Interviewer: The target is a DUF1830 domain-containing protein from Cyanophyceae.

Target sequence: MGLKCDFQPRQIVCLEHQNTSLYAEVIQVVESRQVCWVRPILLLEYPQGDRTFLAEPLSYDLRPTVDLLWSCALFRPALDTEILPYLTDLFATPQQESNSLAREQLNKFIVQLWQAQNSET

Starting minibinder sequence: SSWEDFFEALMRNGSAERKEEIEQALEYVIDKIEEEQKKQGLLPSGNLVFVIDRETLIRLLKEFFEMRKKEEEEQQ

The predicted pose of the binder on its target:
């Protein structure tokens, strides 16, 4: 009925939690469920919460991992330029069917989000 | 697989005429995943939905479209 999710296919979105930012591409929106199907691109982890441009985050290529069917409300729009500095490393690294390190970091991020939600009354 | 490439192209570049059909297919996928997670008692929160491997996603999408094709044939 009301629209909470204005995302469009091909749009880049970001989910931020604590020191970590998940960037993904929207594949489709399920408006009836307020869910977006996104394909992860990049996970950026900022040590010690330093999100300034002076500190380089750790970056993980999520492209070969999994898809997410996730509530639109958790995401914000992102500019392509937010991930542009990391695209060179992404293109220089062969995309593999399974990337256990990147998948482990994604799973860790998801668990942290889930725990934060479940700790509320 | 070629199904993954087909659905990805369809979902990203699909016309307005097919958008309702695509949304229905994804609703089927969500319903199936929610049913399985409820059986396992894994979801205490309504805001997190699903991490899904692409093979499972493609299989469920294929299942939906095959069911609709069969239903249309039986109506004739």
């Amino acid at each position: 009925m009301g629209l909470k999710c204005d995302f469009q296919p091909r749009q880049i979105v970001c989910l931020e939690h604590q020191n970590t930012s998940l960037y993904a591409e929207v594949i489709q929106v399920v408006e009836s469920r307020q869910v977006c199907w996104v394909r992860p691109i990049l996970l950026l982890e900022y040590p010690q919460g330093d999100r300034t441009f002076l500190a380089e985050p750790l970056s993980y290529d999520l492209r070969p991992t999994v898809d997410l069917l996730w509530s639109c409300a958790l995401f914000r729009p992102a500019l392509d330029t937010e991930i542009l500095p990391y695209l060179t490393d992404l293109f220089a690294t062969p995309q593999q069917e399974s990337n256990s390190l990147a998948r482990e970091q994604l799973n860790k991020f998801i668990v942290q989000l889930w725990q934060a939600q479940n700790s509320e009354t | 697989s070629s199904w993954e490439d087909f659905f990805e192209a369809l979902m990203r570049n699909g016309s307005a005429e097919r958008k309702e059909e695509i949304e229905q297919a994804l609703e089927y996928v969500i319903d199936k995943i929610e049913e399985e997670q409820k059986k396992q008692g894994l979801l205490p929160s309504g805001n997190l939905v699903f991490v899904i491997d692409r093979e499972t996603l493609i299989r469920l999408l294929k299942e939906f479209f095959e069911m609709r094709k069969k239903e249309e044939e039986e109506q004739q």

All structures and binding outcomes here are computed predictions, not laboratory measurements.

Do the binder mutations Pro44→Ala and Ser45→Thr weaken or strengthen association with the target?

Designer: Neither, by prediction, so the starting design stays. In this binder loop, Ala44 gains a glancing contact with target Asn118, while position 45 stops brushing target Gln117 and Asn118. These fringe contacts seem to matter little.

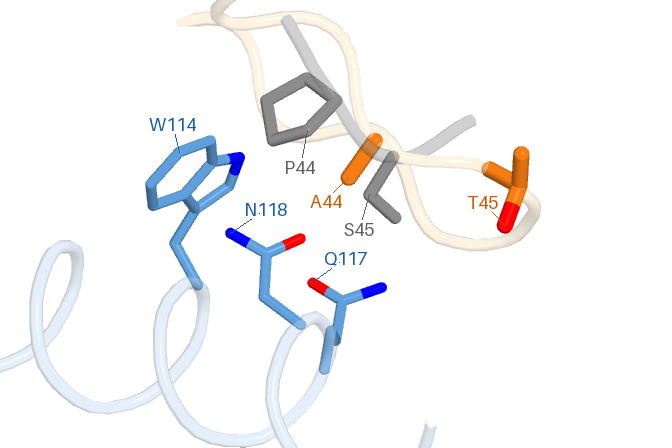
Pro44→Ala and Ser45→Thr, with old side chains gray, new ones orange, and target Trp114, Gln117 and Asn118 blue. In every panel, a dashed line is a polar contact in that particular model; the text counts only contacts that most of the models share.

Interviewer: What is your best estimate of how Val49→Pro with Val51→Leu affects binding?

Designer: It strengthens it, by this estimate, and both mutations carry forward. Pro49 keeps valine's contact with target Trp70 and adds Ile110 and Trp114. On the binder's strand, Leu51 still meets target Val66, Leu68 and Ile110 but also reaches Leu106 and Asn107. Binder Asp53 gains a salt bridge to target Arg103. Together, the mutations probably fill this largely hydrophobic patch better.

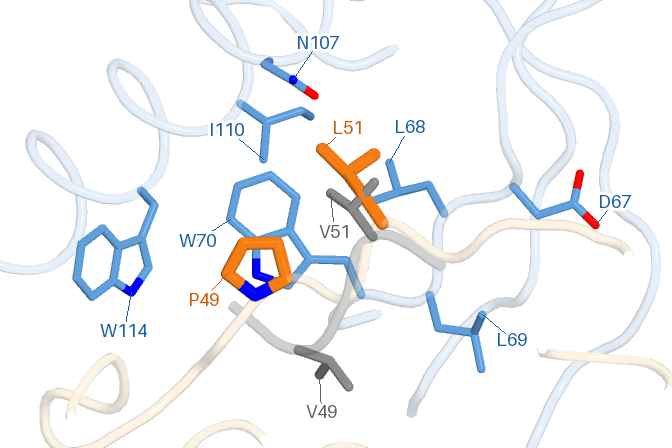
Val49→Pro and Val51→Leu beside target Leu68, Trp70, Asn107, Ile110 and Trp114.

Interviewer: Is a candidate with Leu26→His, Asn47→Trp, Pro49→Val and Leu51→Ala worth pursuing?

Designer: No, it is predicted to bind far worse than the best design so far. Val49 loses target Ile110 and Trp114, and Ala51 scarcely reaches the patch leucine covers. His26 keeps the same neighbours but puts a polar ring against target Val30 and Trp37. Trp47 trades a backbone hydrogen bond to target Trp70 for contact with Leu74 and Gln117. Poorer hydrophobic packing is a likely cause.

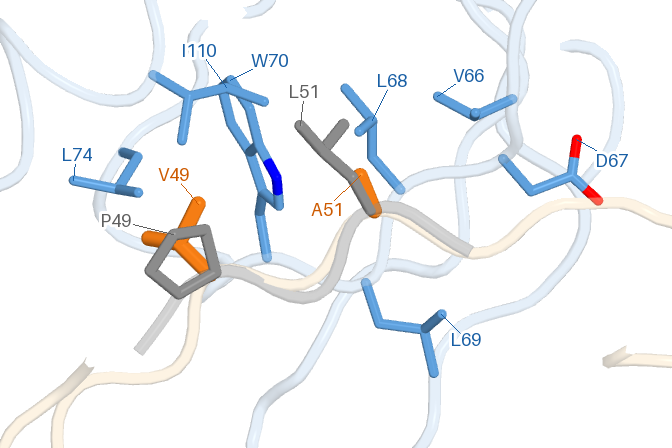
Pro49→Val and Leu51→Ala beside target Val66, Leu68, Trp70 and Ile110.

Interviewer: Pick the word for binding with Met11→Val: stronger or weaker?

Designer: Neither; it is predicted to be about equal, so Met11 stays. In the binder's first helix, valine preserves the backbone hydrogen bond to target Gln28 and the contact with Trp37, and also rests against Gln28. A smaller hydrophobic residue seems sufficient here.

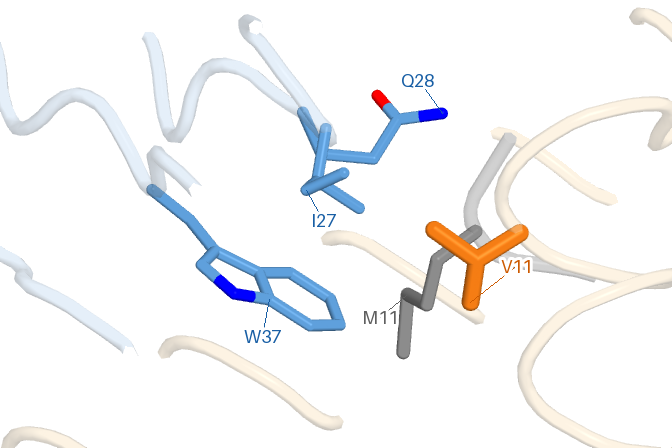
Met11→Val beside target Ile27, Gln28 and Trp37.

Interviewer: Which direction does binding move with Met11→Ile, Leu26→Trp, Glu27→Ser and Pro49→Trp?

Designer: Sharply downward in the prediction, so none is kept. Ile11 loses the backbone hydrogen bond to target Gln28, and Ser27 exchanges a hydrogen bond with target Ser32 for contacts with Arg33. Binder Asp53 loses its salt bridge too. Both tryptophans touch the same target residues as their predecessors, so their bulk may strain the fit, though no single mutation can be blamed.

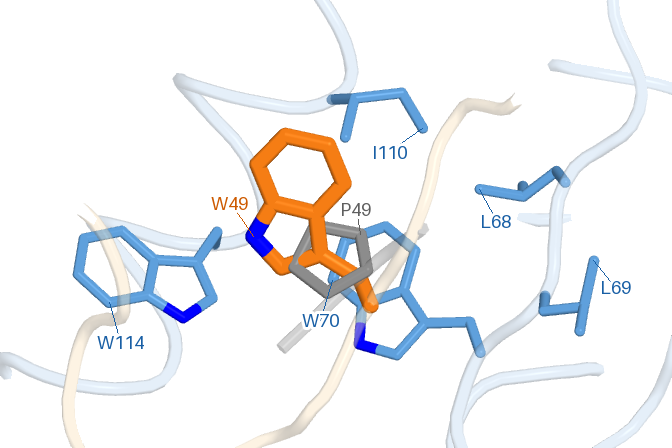
Pro49→Trp beside target Trp70, Ile110 and Trp114.

Interviewer: Would Glu23→Asp, Ile30→His, Pro44→Val and Arg54→Glu make a stronger or weaker candidate?

Designer: Far weaker, the prediction suggests, and it is dropped. The binder cannot be placed reliably, leaving only the old contacts as clues. Binder Glu23 hydrogen-bonds to the target backbone at Glu31 and Ser32, binder Ile30 sits among mostly hydrophobic side chains, and binder Arg54 forms a salt bridge with target Asp67. Glutamate at 54 might repel that aspartate.

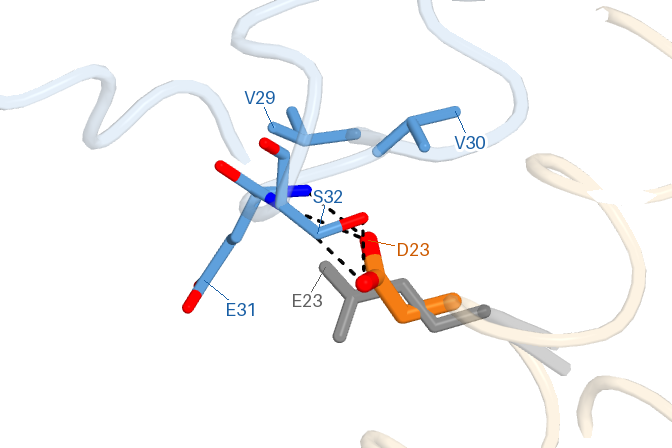
Glu23→Asp beside target Val30, Glu31 and Ser32.

Interviewer: Does Ile58→Tyr weaken or strengthen the association?

Designer: It strengthens the modelled association and joins the best design so far. Isoleucine, in the binder's third helix, has no consistent target contact, whereas tyrosine hydrogen-bonds to target Arg39. Its longer reach and hydroxyl group plausibly explain the gain.

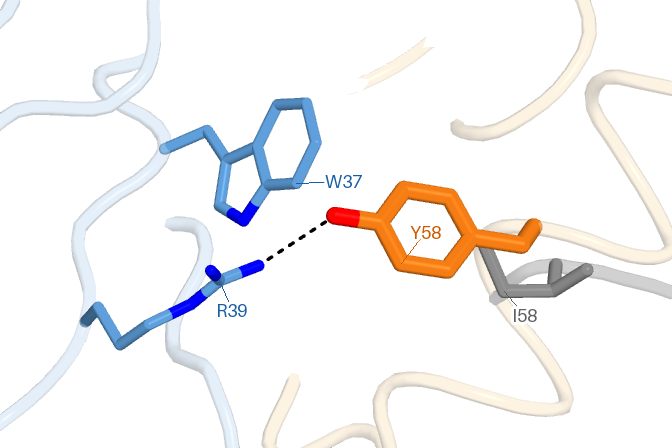
Ile58→Tyr beside target Trp37 and Arg39.

Interviewer: By your estimate, do Phe50→Asp and Ile52→Met strengthen, weaken or preserve binding?

Designer: They weaken predicted binding and are left behind. Binder positions 50 and 52 still pair backbone to backbone with target Leu69 and Asp67, respectively, but their side chains no longer lie against those residues. Strand pairing apparently benefits from side-chain packing as well.

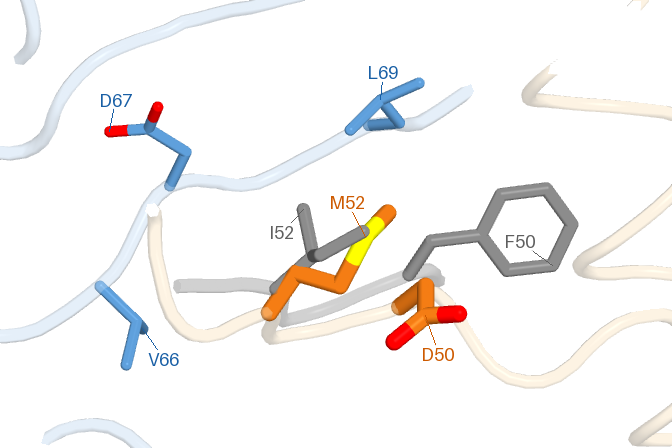
Phe50→Asp and Ile52→Met beside target Val66, Asp67 and Leu69.

Interviewer: Is the combination of Glu23→Tyr, Glu27→Gln, Asp31→Val and Leu57→Ser worth pursuing?

Designer: No, it is expected to bind worse. The binder's second helix loses hydrogen bonds to target Glu31 and Ser32. Position 31 gives up its salt bridge to target Arg33, although binder Glu34 picks one up. Ser57 loses contact with target Asp67, and binder Tyr58 loses its hydrogen bond. The thinner polar network may account for the decline.

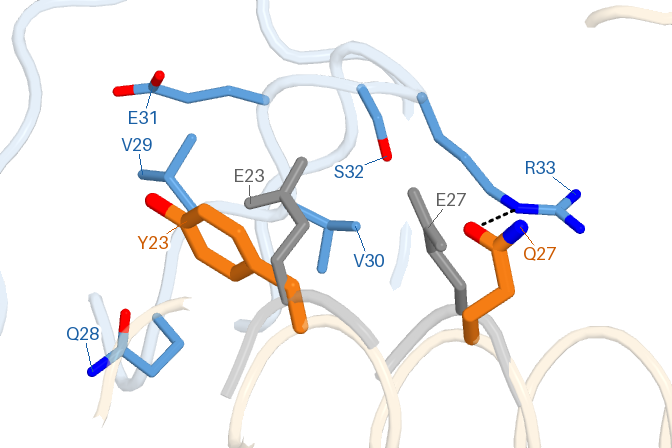
Glu23→Tyr and Glu27→Gln beside target Val30, Glu31, Ser32 and Arg33.

Interviewer: Which word fits binding with Leu26→Trp alone: stronger or weaker?

Designer: Weaker, by a large predicted margin, so Leu26 stays. Tryptophan keeps target Gln28, Val30 and Trp37 and even adds Leu69, but binder Met11 loses its hold on target Gln28 and Trp37. The large ring probably crowds a space that suits leucine, disturbing its neighbour.

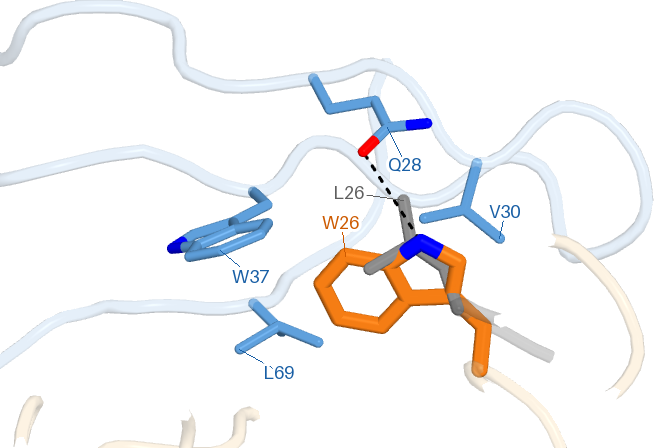
Leu26→Trp beside target Gln28, Val30, Trp37 and Leu69.

Interviewer: Which way does binding move with Lys19→Ile, Glu23→Lys, Phe50→Ile and Glu66→Leu?

Designer: Upward, as computed, and all four carry forward. Lys23 gives up glutamate's hydrogen bonds but takes over Lys19's salt bridge to target Glu31, while Ile19 only grazes target Gln28. Ile50 preserves the pairing and packing with target Leu69, and Leu66 has no lasting target contact. Among other shifts, binder Tyr58 settles against target Trp37, and binder Met11 gains target Ile27 but loses its bond to Gln28. Replacing an acid with a base beside target Glu31 may help, but that effect isn't isolated.

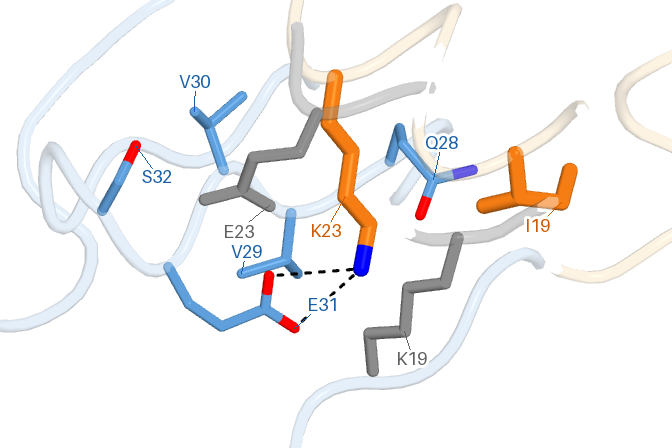
Lys19→Ile and Glu23→Lys beside target Gln28, Val30, Glu31 and Ser32.

Interviewer: Would a candidate with Leu26→Tyr, Glu27→Phe, Ile52→Ala and Arg54→Gly be stronger or weaker?

Designer: Much weaker, by prediction, and it is set aside. No dependable bound arrangement emerges, so the new contacts are unknown. The mutations remove side chains that engage target Ser32 and Asp67, and again put a ring at binder position 26. Glycine may also destabilize the third helix.

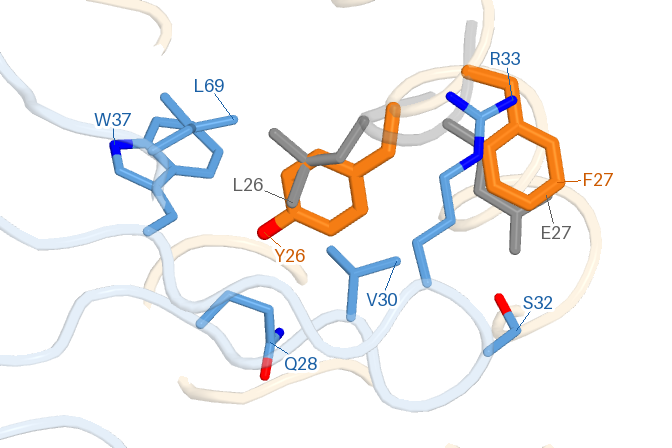
Leu26→Tyr and Glu27→Phe beside target Val30, Ser32, Arg33 and Trp37.

Interviewer: Do Ile19→Gly, Leu48→Phe, Leu51→Trp and Arg54→Trp weaken or strengthen the association?

Designer: They greatly weaken the predicted association, so none stays. Trp54 loses the salt bridge and packing with target Asp67, and binder Glu8 loses its salt bridge to target Arg39. Position 19 has little contact to lose, Phe48 still meets target Trp114, and Trp51 touches more of the target. The lost charge pairs may outweigh that added packing.

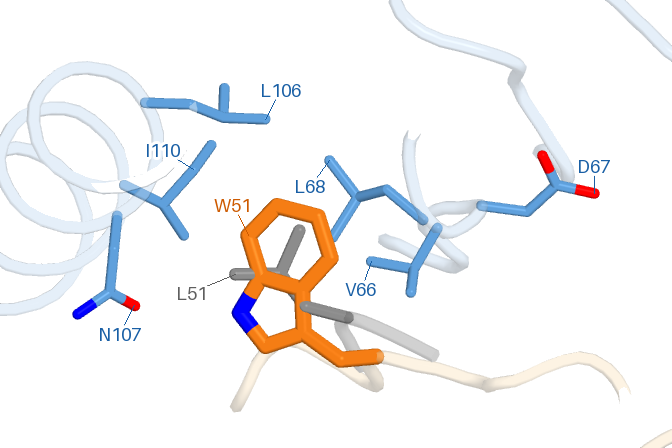
Leu51→Trp beside target Val66, Asp67, Leu68, Leu106 and Ile110.

Interviewer: What is your estimate for binding with Arg54→Gln and Tyr58→Phe?

Designer: It weakens, by this estimate, so neither is kept. Gln54 offers target Asp67 a neutral hydrogen bond in place of a salt bridge. Phe58, lacking the hydroxyl, loses the hydrogen bond to target Arg39 and only skims Trp37. Binder Leu51 also slips off target Ile110. The charge, the hydroxyl or both seem to matter.

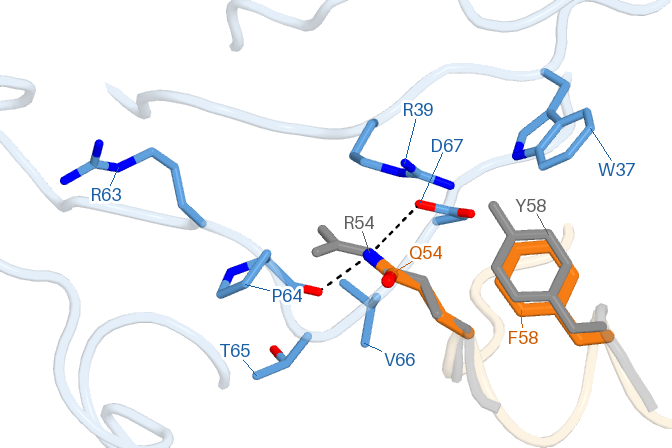
Arg54→Gln and Tyr58→Phe beside target Trp37, Arg39 and Asp67.

Interviewer: Is Glu27→Ala with Arg59→Gly worth pursuing?

Designer: Not for binding, which is predicted to be about unchanged, so the best design so far stands. Ala27 keeps contact with target Arg33 but loses Val30 and the hydrogen bond to Ser32, suggesting those are dispensable. Binder position 59 makes no regular target contact either way.

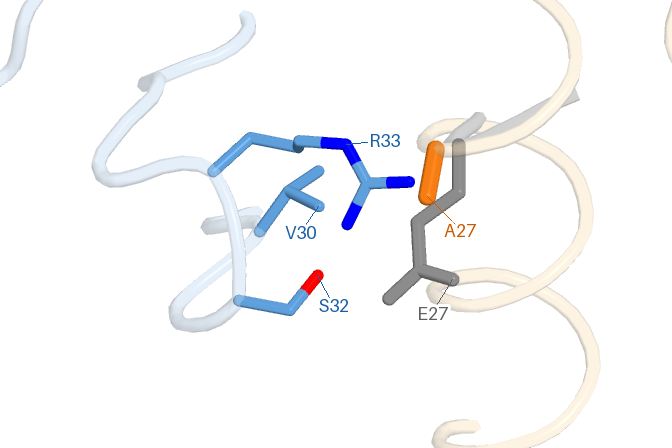
Glu27→Ala beside target Val30, Ser32 and Arg33.

Interviewer: Stronger or weaker with Glu27→Met, Asp31→Leu, Leu48→Tyr and Leu51→Trp?

Designer: Weaker, as modelled, and the candidate is dropped. Leu31 cannot form aspartate's salt bridge with target Arg33, though binder Glu34 again steps in. Trp51 gains target Val111 and a hydrogen bond to Asn107 but loses Leu68, and binder Ile52 stops packing against target Asp67. Met27 and Tyr48 retain target Arg33 and Trp114, respectively. The lost acid or a crowded strand could be responsible.

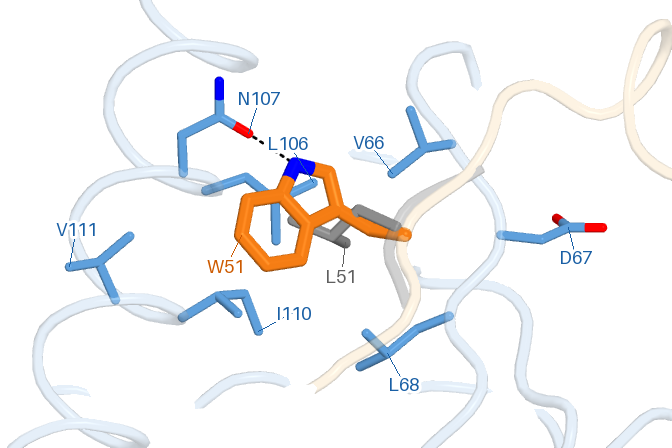
Leu51→Trp beside target Val66, Leu68, Asn107, Ile110 and Val111.

Interviewer: Where does binding go with Glu8→Lys, Met11→Val, Glu27→Ala and Asn47→Glu?

Designer: Downward, in the prediction, so these are not kept. Lys8 loses the salt bridge to target Arg39, Val11 loses target Ile27 and Trp37, and Ala27 retains only target Arg33. Glu47 keeps a backbone hydrogen bond to target Trp70 but not Trp114. Since Val11 and Ala27 are tolerated in earlier candidates, suspicion falls on positions 8 and 47, although valine makes less contact this time.

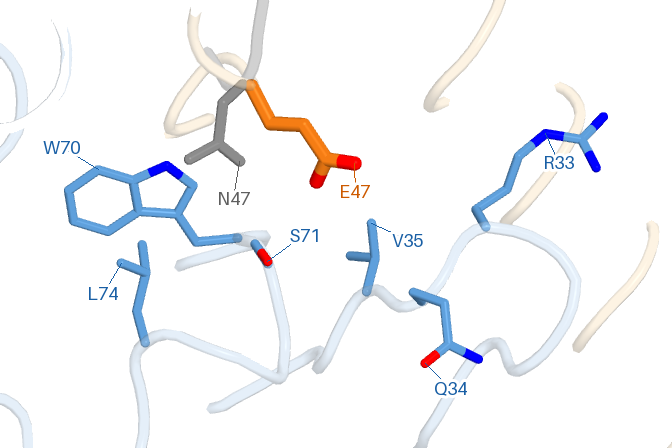
Asn47→Glu beside target Trp70, Ser71 and Leu74.

Interviewer: Which design comes out best overall?

Designer: The one combining Lys19→Ile, Glu23→Lys, Val49→Pro, Phe50→Ile, Val51→Leu, Ile58→Tyr and Glu66→Leu. It is predicted to bind far better than the start, with a confidently modelled interface.

Final sequence: SSWEDFFEALMRNGSAERIEEIKQALEYVIDKIEEEQKKQGLLPSGNLPILIDRETLYRLLKEFFLMRKKEEEEQQ

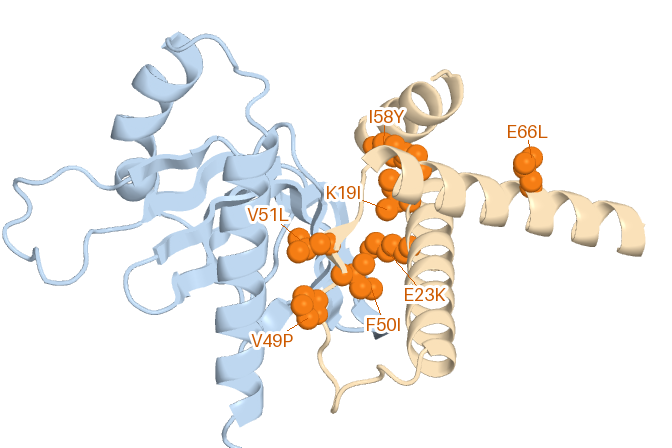
The whole final complex, with the target pale blue, the binder pale orange and side chains that differ from the start as orange spheres.

Interviewer: What does this target want from a binder?

Designer: The predictions favor a binder strand that pairs with target Asp67 and Leu69 and packs against them, as Ile52 and Ile50 do. Beside it, binder Pro49 and Leu51 cover the hydrophobic patch of target Val66, Leu68, Trp70, Ile110 and Trp114. Binder position 26 favors a medium aliphatic side chain, leucine, against target Val30 and Trp37.

Around that core, they favor complementary charges: binder Glu8 with target Arg39, binder Lys23 with target Glu31, binder Asp31 with target Arg33, and binder Arg54 with target Asp67. Binder Tyr58 adds a ring against target Trp37 and a hydrogen bond to Arg39. Binder positions 27, 44, 45 and 59 look more tolerant.

The clearest thing to avoid is tryptophan at binder position 26. The predictions also disfavor other rings there, alanine or tryptophan at 51, stripping the strand's side-chain packing, and replacing Asp31 or Arg54, though that evidence comes from candidates with several mutations at once.